User: I have a target and a 64-residue minibinder designed against it.

The target, the ferredoxin subunit of the naphthalene 1,2-dioxygenase system: MTVLNKKQSFIYETKAWRIVMSWIGVCDAEQVQEDFPFSGNVEGKEIGVYLIDGEYYALEDVCPHAYALLSQGFVEDGKVECPLHEAVFDVKTGQCLHGPGGRNLNRYPVRVFENQIQITFVEETVA

The starting binder: SEEEYRREYEEYIRDLRRAKADYKRIYRRNRKTDDGALEEAFRLYVERLDEIKEEYEEFLRANQ

Folding the sequences together gives this model.
């Protein structure tokens, strides 16, 4: 059980729909290093957190091409390479730069709050 | 102690970095070879990462 999984939610409502935004704790900021991303399961999703040029980025961690975690691969020049296949992704945008039949990675908003890395899953529901 | 926790965390990070560096050398030599050597090395690499994590978590449990 981790104390970093506290959830903070903000709800904005209009006539026909509302947006739910929840910030979920992932890890301490020190656990994310320039050349060594953090990997963790956050509410059932494998998430990788990267530090590039002083800014944090959160991406889905399962490589679209194979059963491998991208955070276990190689980070250079703002790119991550899958540890098993030659798939390469831009960390800042999630864009697939190289690899057969690849798709872009899902990105998650990230912030630092009280020295904790937090991400959000933005959900839209119709009231 | 605080000093003991810091030393263990630094060793944990160093071990993770070493495991990745060792695997990266194998990856560079074998990424275009289709004889199963890369998949075997990858399995061993992931096992080593899991071992390192479990050792660290055991330390945390034993010192709580």
């Amino acid at each position: 059980m981790t104390v970093l999984n506290k959830k903070q939610s903000f709800i904005y409502e209009t006539k026909a729909w509302r947006i739910v935004m929840s910030w979920i704790g992932v890890c301490d900021a020190e656990q994310v290093q320039e050349d060594f991303p953090f990997s963790g399961n956050v509410e059932g999703k494998e998430i990788g957190v990267y530090l590039i040029d002083g800014e944090y980025y959160a991406l889905e961690d399962v490589c679209p091409h194979a059963y491998a975690l991208l955070s276990q691969g190689f980070v250079e020049d703002g790119k991550v390479e899958c540890p098993l296949h030659e798939a390469v992704f831009d960390v800042k945008t999630g864009q697939c730069l190289h690899g057969p039949g690849g798709r872009n990675l899902n990105r998650y908003p990230v912030r630092v709050f009280e020295n904790q890395i937090q991400i959000t899953f933005v959900e839209e529901t119709v009231a | 102690s605080e000093e003991e926790y810091r030393r263990e965390y630094e060793e944990y990070i160093r071990d993770l970095r070493r495991a990745k560096a060792d695997y990266k050398r194998i990856y560079r030599r074998n990424r275009k070879t289709d004889d199963g050597a890369l998949e075997e090395a990858f399995r061993l690499y992931v096992e080593r990462l899991d071992e390192i994590k479990e050792e660290y978590e055991e330390f945390l449990r034993a010192n709580q």

Where do they meet?

Reply: All structures and binding effects here are computed, with no experimental measurement behind them. The binder lays two helices across a patch where the target's nonpolar F36, F74, P83 and L84 sit among polar and acidic residues.

On binder helix 1, L16, R17 and K20 gather around target F36, while Y23, K24 and Y27 cover target F74. In the binder's loop, R31 pairs with target E86. Helix 2 places F42 against target A68, P83 and L84, and Y45 and L49 against target Q72.

User: Call the best design so far the parent sequence, and compare each trial with it. What does the swap F42V do?

Reply: Predicted affinity decreases sharply. The binder's F42 ring rests on target A68, P83 and L84, and with valine no reliable binding mode emerges. Valine is also nonpolar, but probably too short to span that surface.

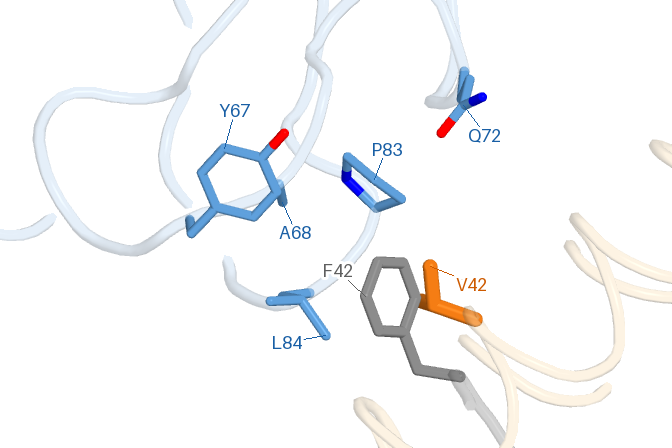
F42V near target A68, P83 and L84, with the old side chain gray, the new one orange and target residues blue. The close-ups each come from a single predicted structure, whose polar contacts are dashed; only those that persist from model to model count as bonds in the text.

User: What about Y45K, on the same helix?

Reply: It is predicted to be strongly deleterious. The tyrosine lies against target Q72 and hydrogen-bonds to its backbone, whereas the lysine variant cannot be placed with confidence. Lysine can donate hydrogen bonds, but a flexible chain may be a poor substitute for a ring that holds its donor in position.

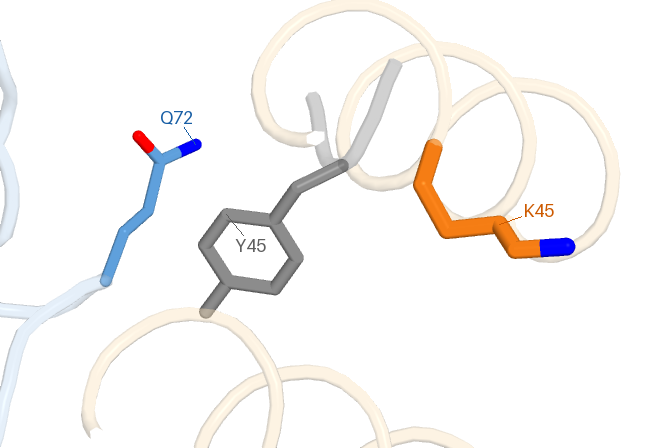
Y45K beside target Q72, with the variant laid onto the earlier design's pose.

User: And Y45H?

Reply: This also scores far below the parent sequence, and its docking is uncertain. Histidine offers both a ring and a donor, but its shorter reach may leave the backbone of target Q72 too far away.

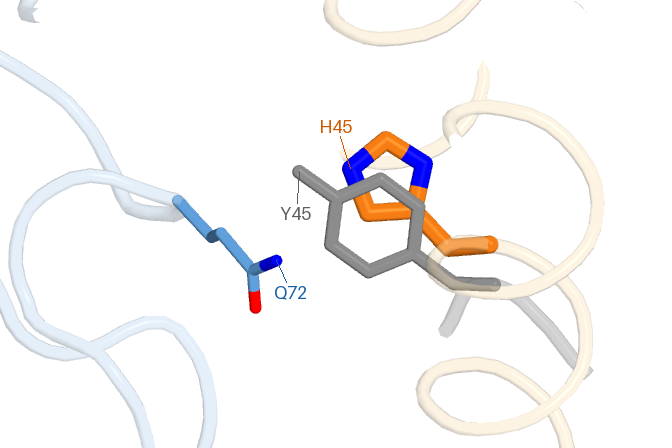
Y45H beside target Q72.

User: How does L16K fare on helix 1?

Reply: The modelled interface improves, and L16K joins the parent sequence. Lysine leans on target F36 as leucine does, and its charge may suit the acidic surroundings. Elsewhere, binder Y9 gains hydrogen bonds to target Q33 and the E30 backbone, and binder I13 meets target Q33. In exchange, binder R17 leaves target F36, and binder K20 leaves target S71 and Q72. The benefit may therefore come partly from a shift in how the helix sits.

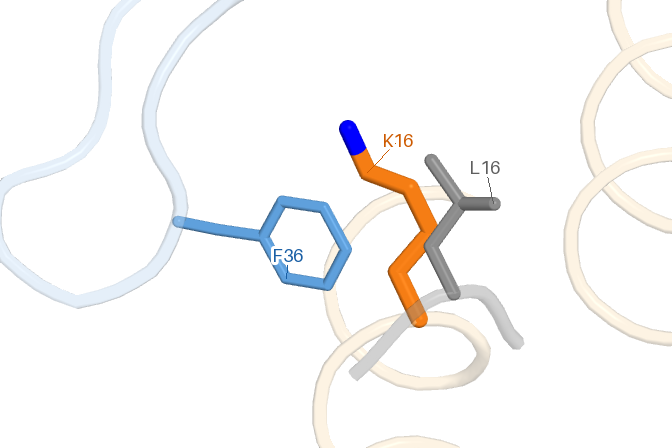
L16K beside target F36.

User: What happens with Y27I?

Reply: It is predicted to destabilize the complex severely. Binder Y27 touches target F74, E81, P83 and L84, and hydrogen-bonds to E81 and the H85 backbone. The isoleucine variant has no dependable pose, plausibly because it lacks both the broad ring and the hydroxyl.

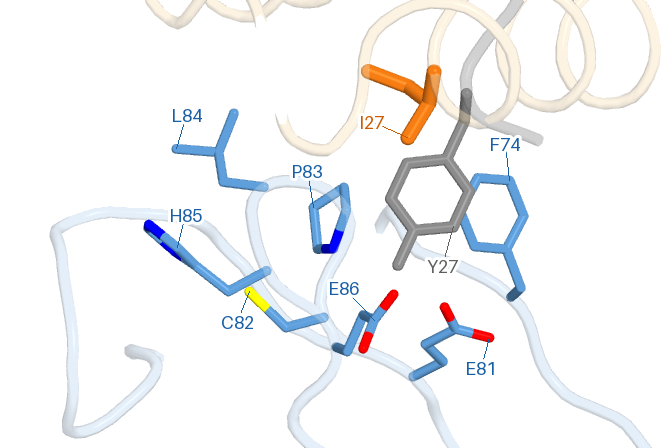
Y27I among target F74, E81, P83, L84 and H85.

User: What does K20R do?

Reply: It is predicted to be neutral, so the parent sequence keeps lysine. Both side chains contact target F36 and F74 and hydrogen-bond to the D35 backbone. Arginine adds a salt bridge to target D35 but gives up the bond to the G73 backbone. Among other shifts, binder K24 loses its salt bridge to target E76. The gains and losses appear to cancel.

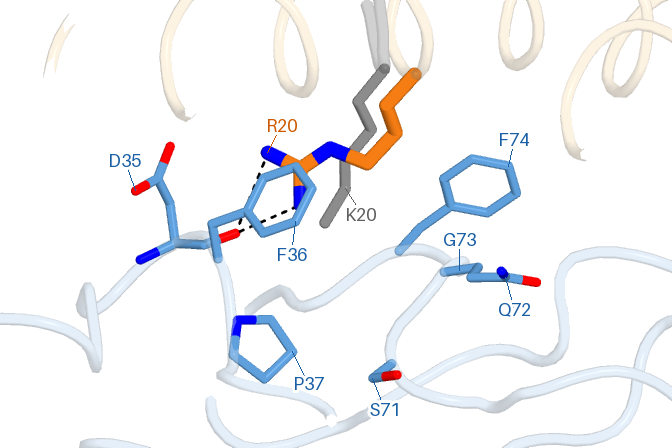
K20R among target D35, F36, G73 and F74.

User: And R17Y?

Reply: Predicted affinity decreases. Arginine forms a salt bridge with target D35 and a hydrogen bond with Q33. Tyrosine hydrogen-bonds to target D35 and touches F36, but offers no charge pairing. Binder Y9 also loses its hydrogen bonds, and binder K24 its salt bridge. New contacts, such as binder K16 bonding to target Q33, seem not to compensate.

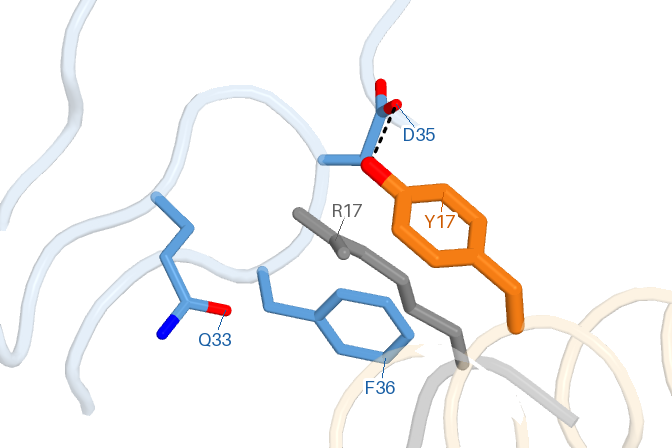
R17Y near target Q33, D35 and F36.

User: How does Y45D compare?

Reply: It scores far below the parent sequence. The tyrosine's contacts with target Q72 give way to an ill-defined complex. Aspartate is much shorter and, when charged, cannot donate a hydrogen bond to a backbone carbonyl, either of which could matter.

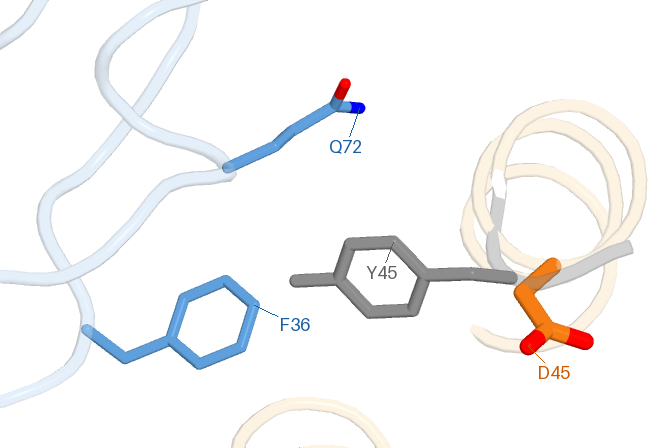
Y45D near target F36 and Q72, superimposed on the earlier design's pose.

User: What is the effect of Y23G?

Reply: The modelled interface deteriorates badly. Binder Y23 sits against target F74 and P83 and hydrogen-bonds to the P83 backbone. With glycine, the prediction settles on no convincing arrangement. Removing the side chain probably leaves a gap, and glycine may also weaken helix 1.

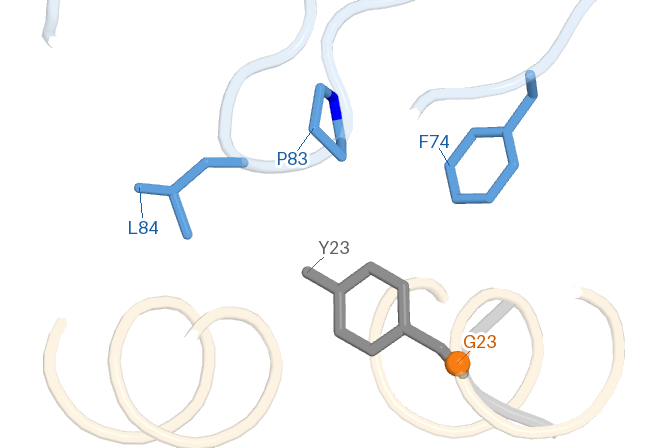
Y23G near target F74, P83 and L84, overlaid on the earlier design's pose.

User: What about Y45L?

Reply: A large drop in affinity is predicted, with no trustworthy placement of the binder. Leucine suits a helix and supplies nonpolar bulk, but its side chain cannot bond to the backbone of target Q72. Together with lysine, histidine and aspartate, it suggests that this position needs tyrosine's combination of ring, reach and hydroxyl.

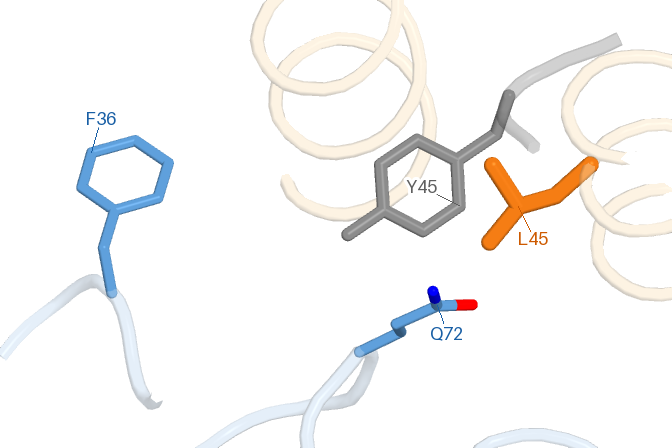
Y45L near target F36 and Q72.

User: And Y23F?

Reply: This swap is predicted to be strongly deleterious. The ring still meets target F74 and P83, but the hydrogen bond to the P83 backbone disappears, and binder L49 loses touch with target Q72. Since only the hydroxyl is removed, that hydrogen bond looks important, and its loss may contribute to the glycine result too.

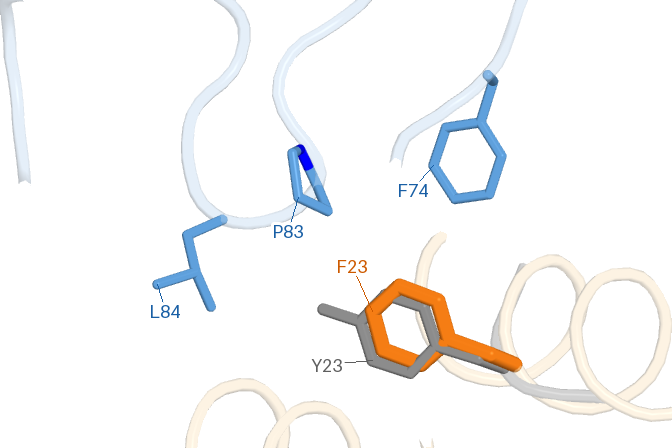
Y23F near target F74, P83 and L84.

User: How does the R17E trial turn out?

Reply: Predicted affinity decreases greatly. Glutamate touches target F36 but keeps none of arginine's links to Q33 and D35. On helix 2, binder Y45 and L49 also lose packing against the target. A negative charge near target D35 is likely repelled, which would explain a heavier penalty than with uncharged tyrosine.

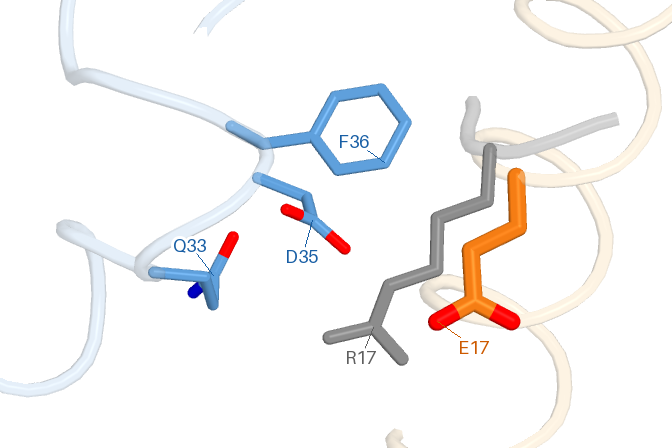
R17E near target Q33, D35 and F36.

User: What does F42K give?

Reply: It is predicted to destabilize the complex greatly, leaving the binder's position unresolved. Lysine has more reach than valine, but it brings a charge to the nonpolar surface of target A68, P83 and L84. Both results fit a need for a large hydrophobic side chain.

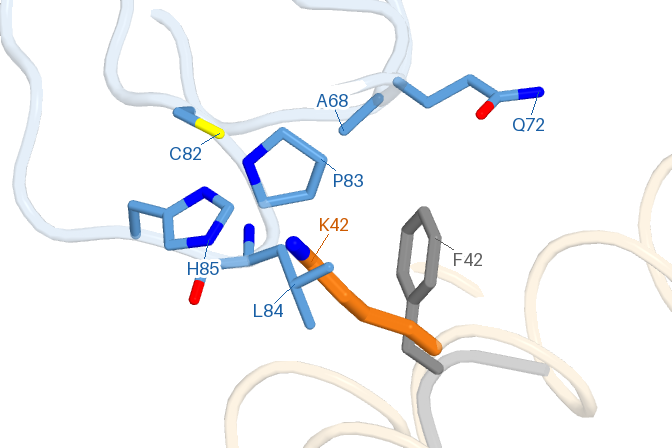
F42K near target A68, P83 and L84, laid onto the earlier design's pose.

User: What about K20Y?

Reply: The variant scores far below the parent sequence. Lysine runs along target F36 and F74 and hydrogen-bonds to the D35 and G73 backbones, while tyrosine yields no credible docking. Given that arginine is tolerated, the site seems to prefer a flexible, positive side chain to a rigid ring.

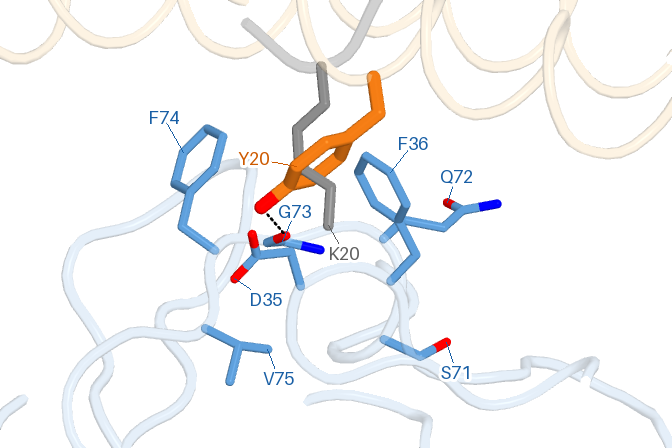
K20Y among target D35, F36, G73 and F74.

User: And Y9M, early in helix 1?

Reply: It is predicted to be beneficial, and is carried forward with L16K. Tyrosine's hydrogen bonds to target Q33 and the E30 backbone are replaced by methionine packing against target D28 and Q31. Binder I13 and R17 come into contact with target F36, and binder K20 trades its backbone bond with target D35 for one with S71. Binder R17 loses its salt bridge to target D35, so that pairing appears dispensable. Better packing along the helix may outweigh the lost polar contacts.

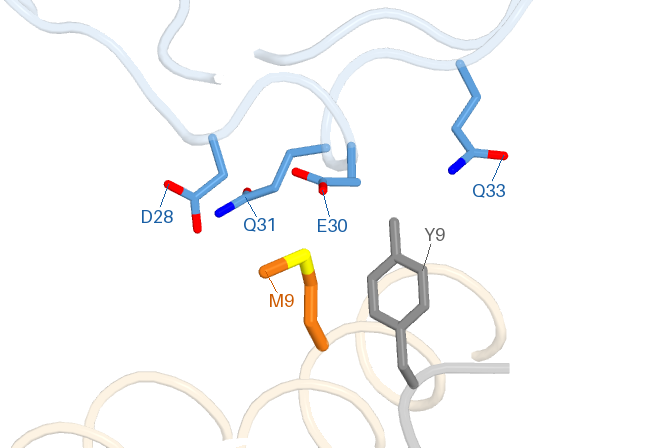
Y9M near target D28, E30, Q31 and Q33.

User: What does K32N do in the loop?

Reply: Predicted affinity is essentially unchanged, and lysine stays. It forms a salt bridge with target E86, which asparagine only grazes. The bridge may be worth little because water competes for such charges, or because binder R31 also pairs with target E86.

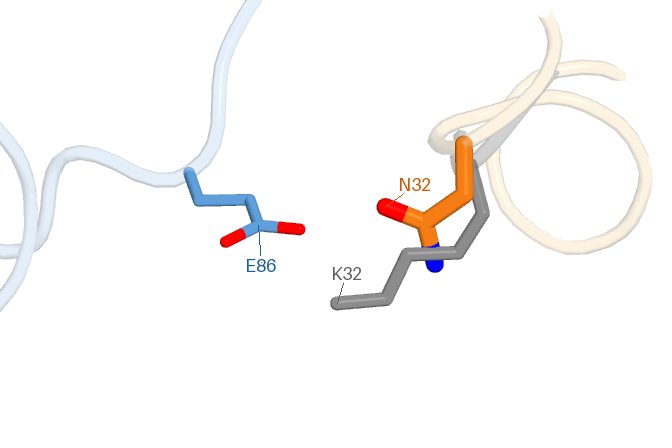
K32N beside target E86.

User: How about K20D?

Reply: The modelled interface deteriorates severely. In the parent sequence, lysine contacts target F36, Q72, G73 and F74 and bonds to the S71 and G73 backbones. Aspartate produces no well-defined complex. Short and negative, it is probably ill suited to both the aromatic rings and the backbone carbonyls.

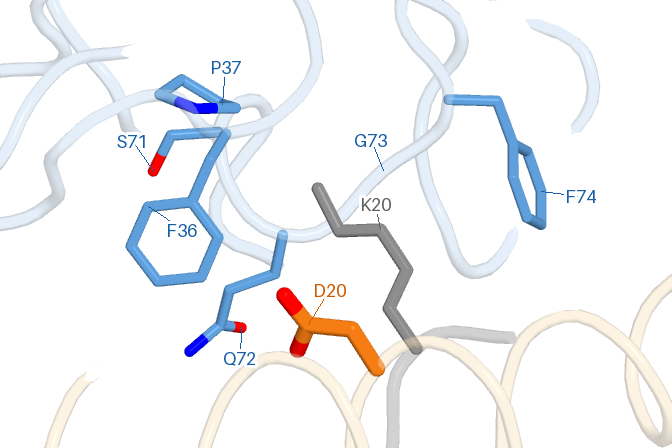
K20D among target F36, S71, Q72, G73 and F74.

User: Which design is best overall?

Reply: The one carrying L16K and Y9M. It scores far above the starting binder, and its interface is predicted with confidence.

Its sequence: SEEEYRREMEEYIRDKRRAKADYKRIYRRNRKTDDGALEEAFRLYVERLDEIKEEYEEFLRANQ

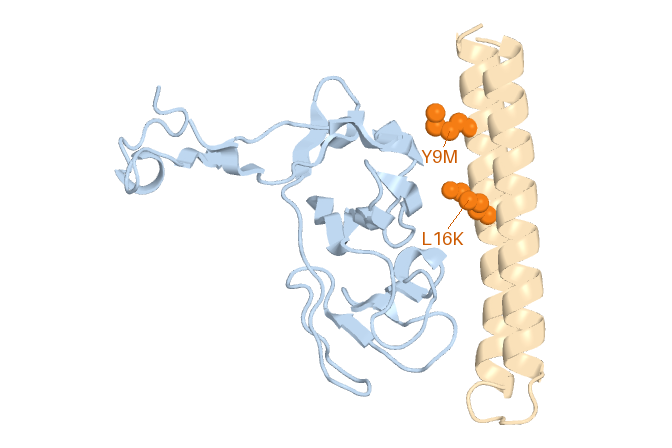
The final complex, with the target pale blue, the binder pale orange, and the Y9M and L16K side chains as orange spheres.

User: So what does this target want from a binder?

Reply: The predictions favor an aromatic core whose polar tips reach the target's backbone. Binder Y23 and Y27 cover target F74 and P83, and binder Y45 lies on target Q72, each making a backbone hydrogen bond. The hydroxyl's own importance is isolated only at position 23. Binder F42 supplies a large nonpolar face for target A68, P83 and L84.

They also favor a long, positive side chain, lysine or arginine, at binder position 20, against target F36 and F74. At binder position 17, arginine is preferred to tyrosine and especially to glutamate. The predicted gains come earlier in helix 1, from lysine at 16 beside target F36 and methionine at 9 beside target D28 and Q31, while loop position 32 tolerates losing its salt bridge.

The modelled results argue against acidic residues at binder positions 17 and 20, tyrosine at 20, phenylalanine at 23, and smaller or charged replacements in the aromatic core.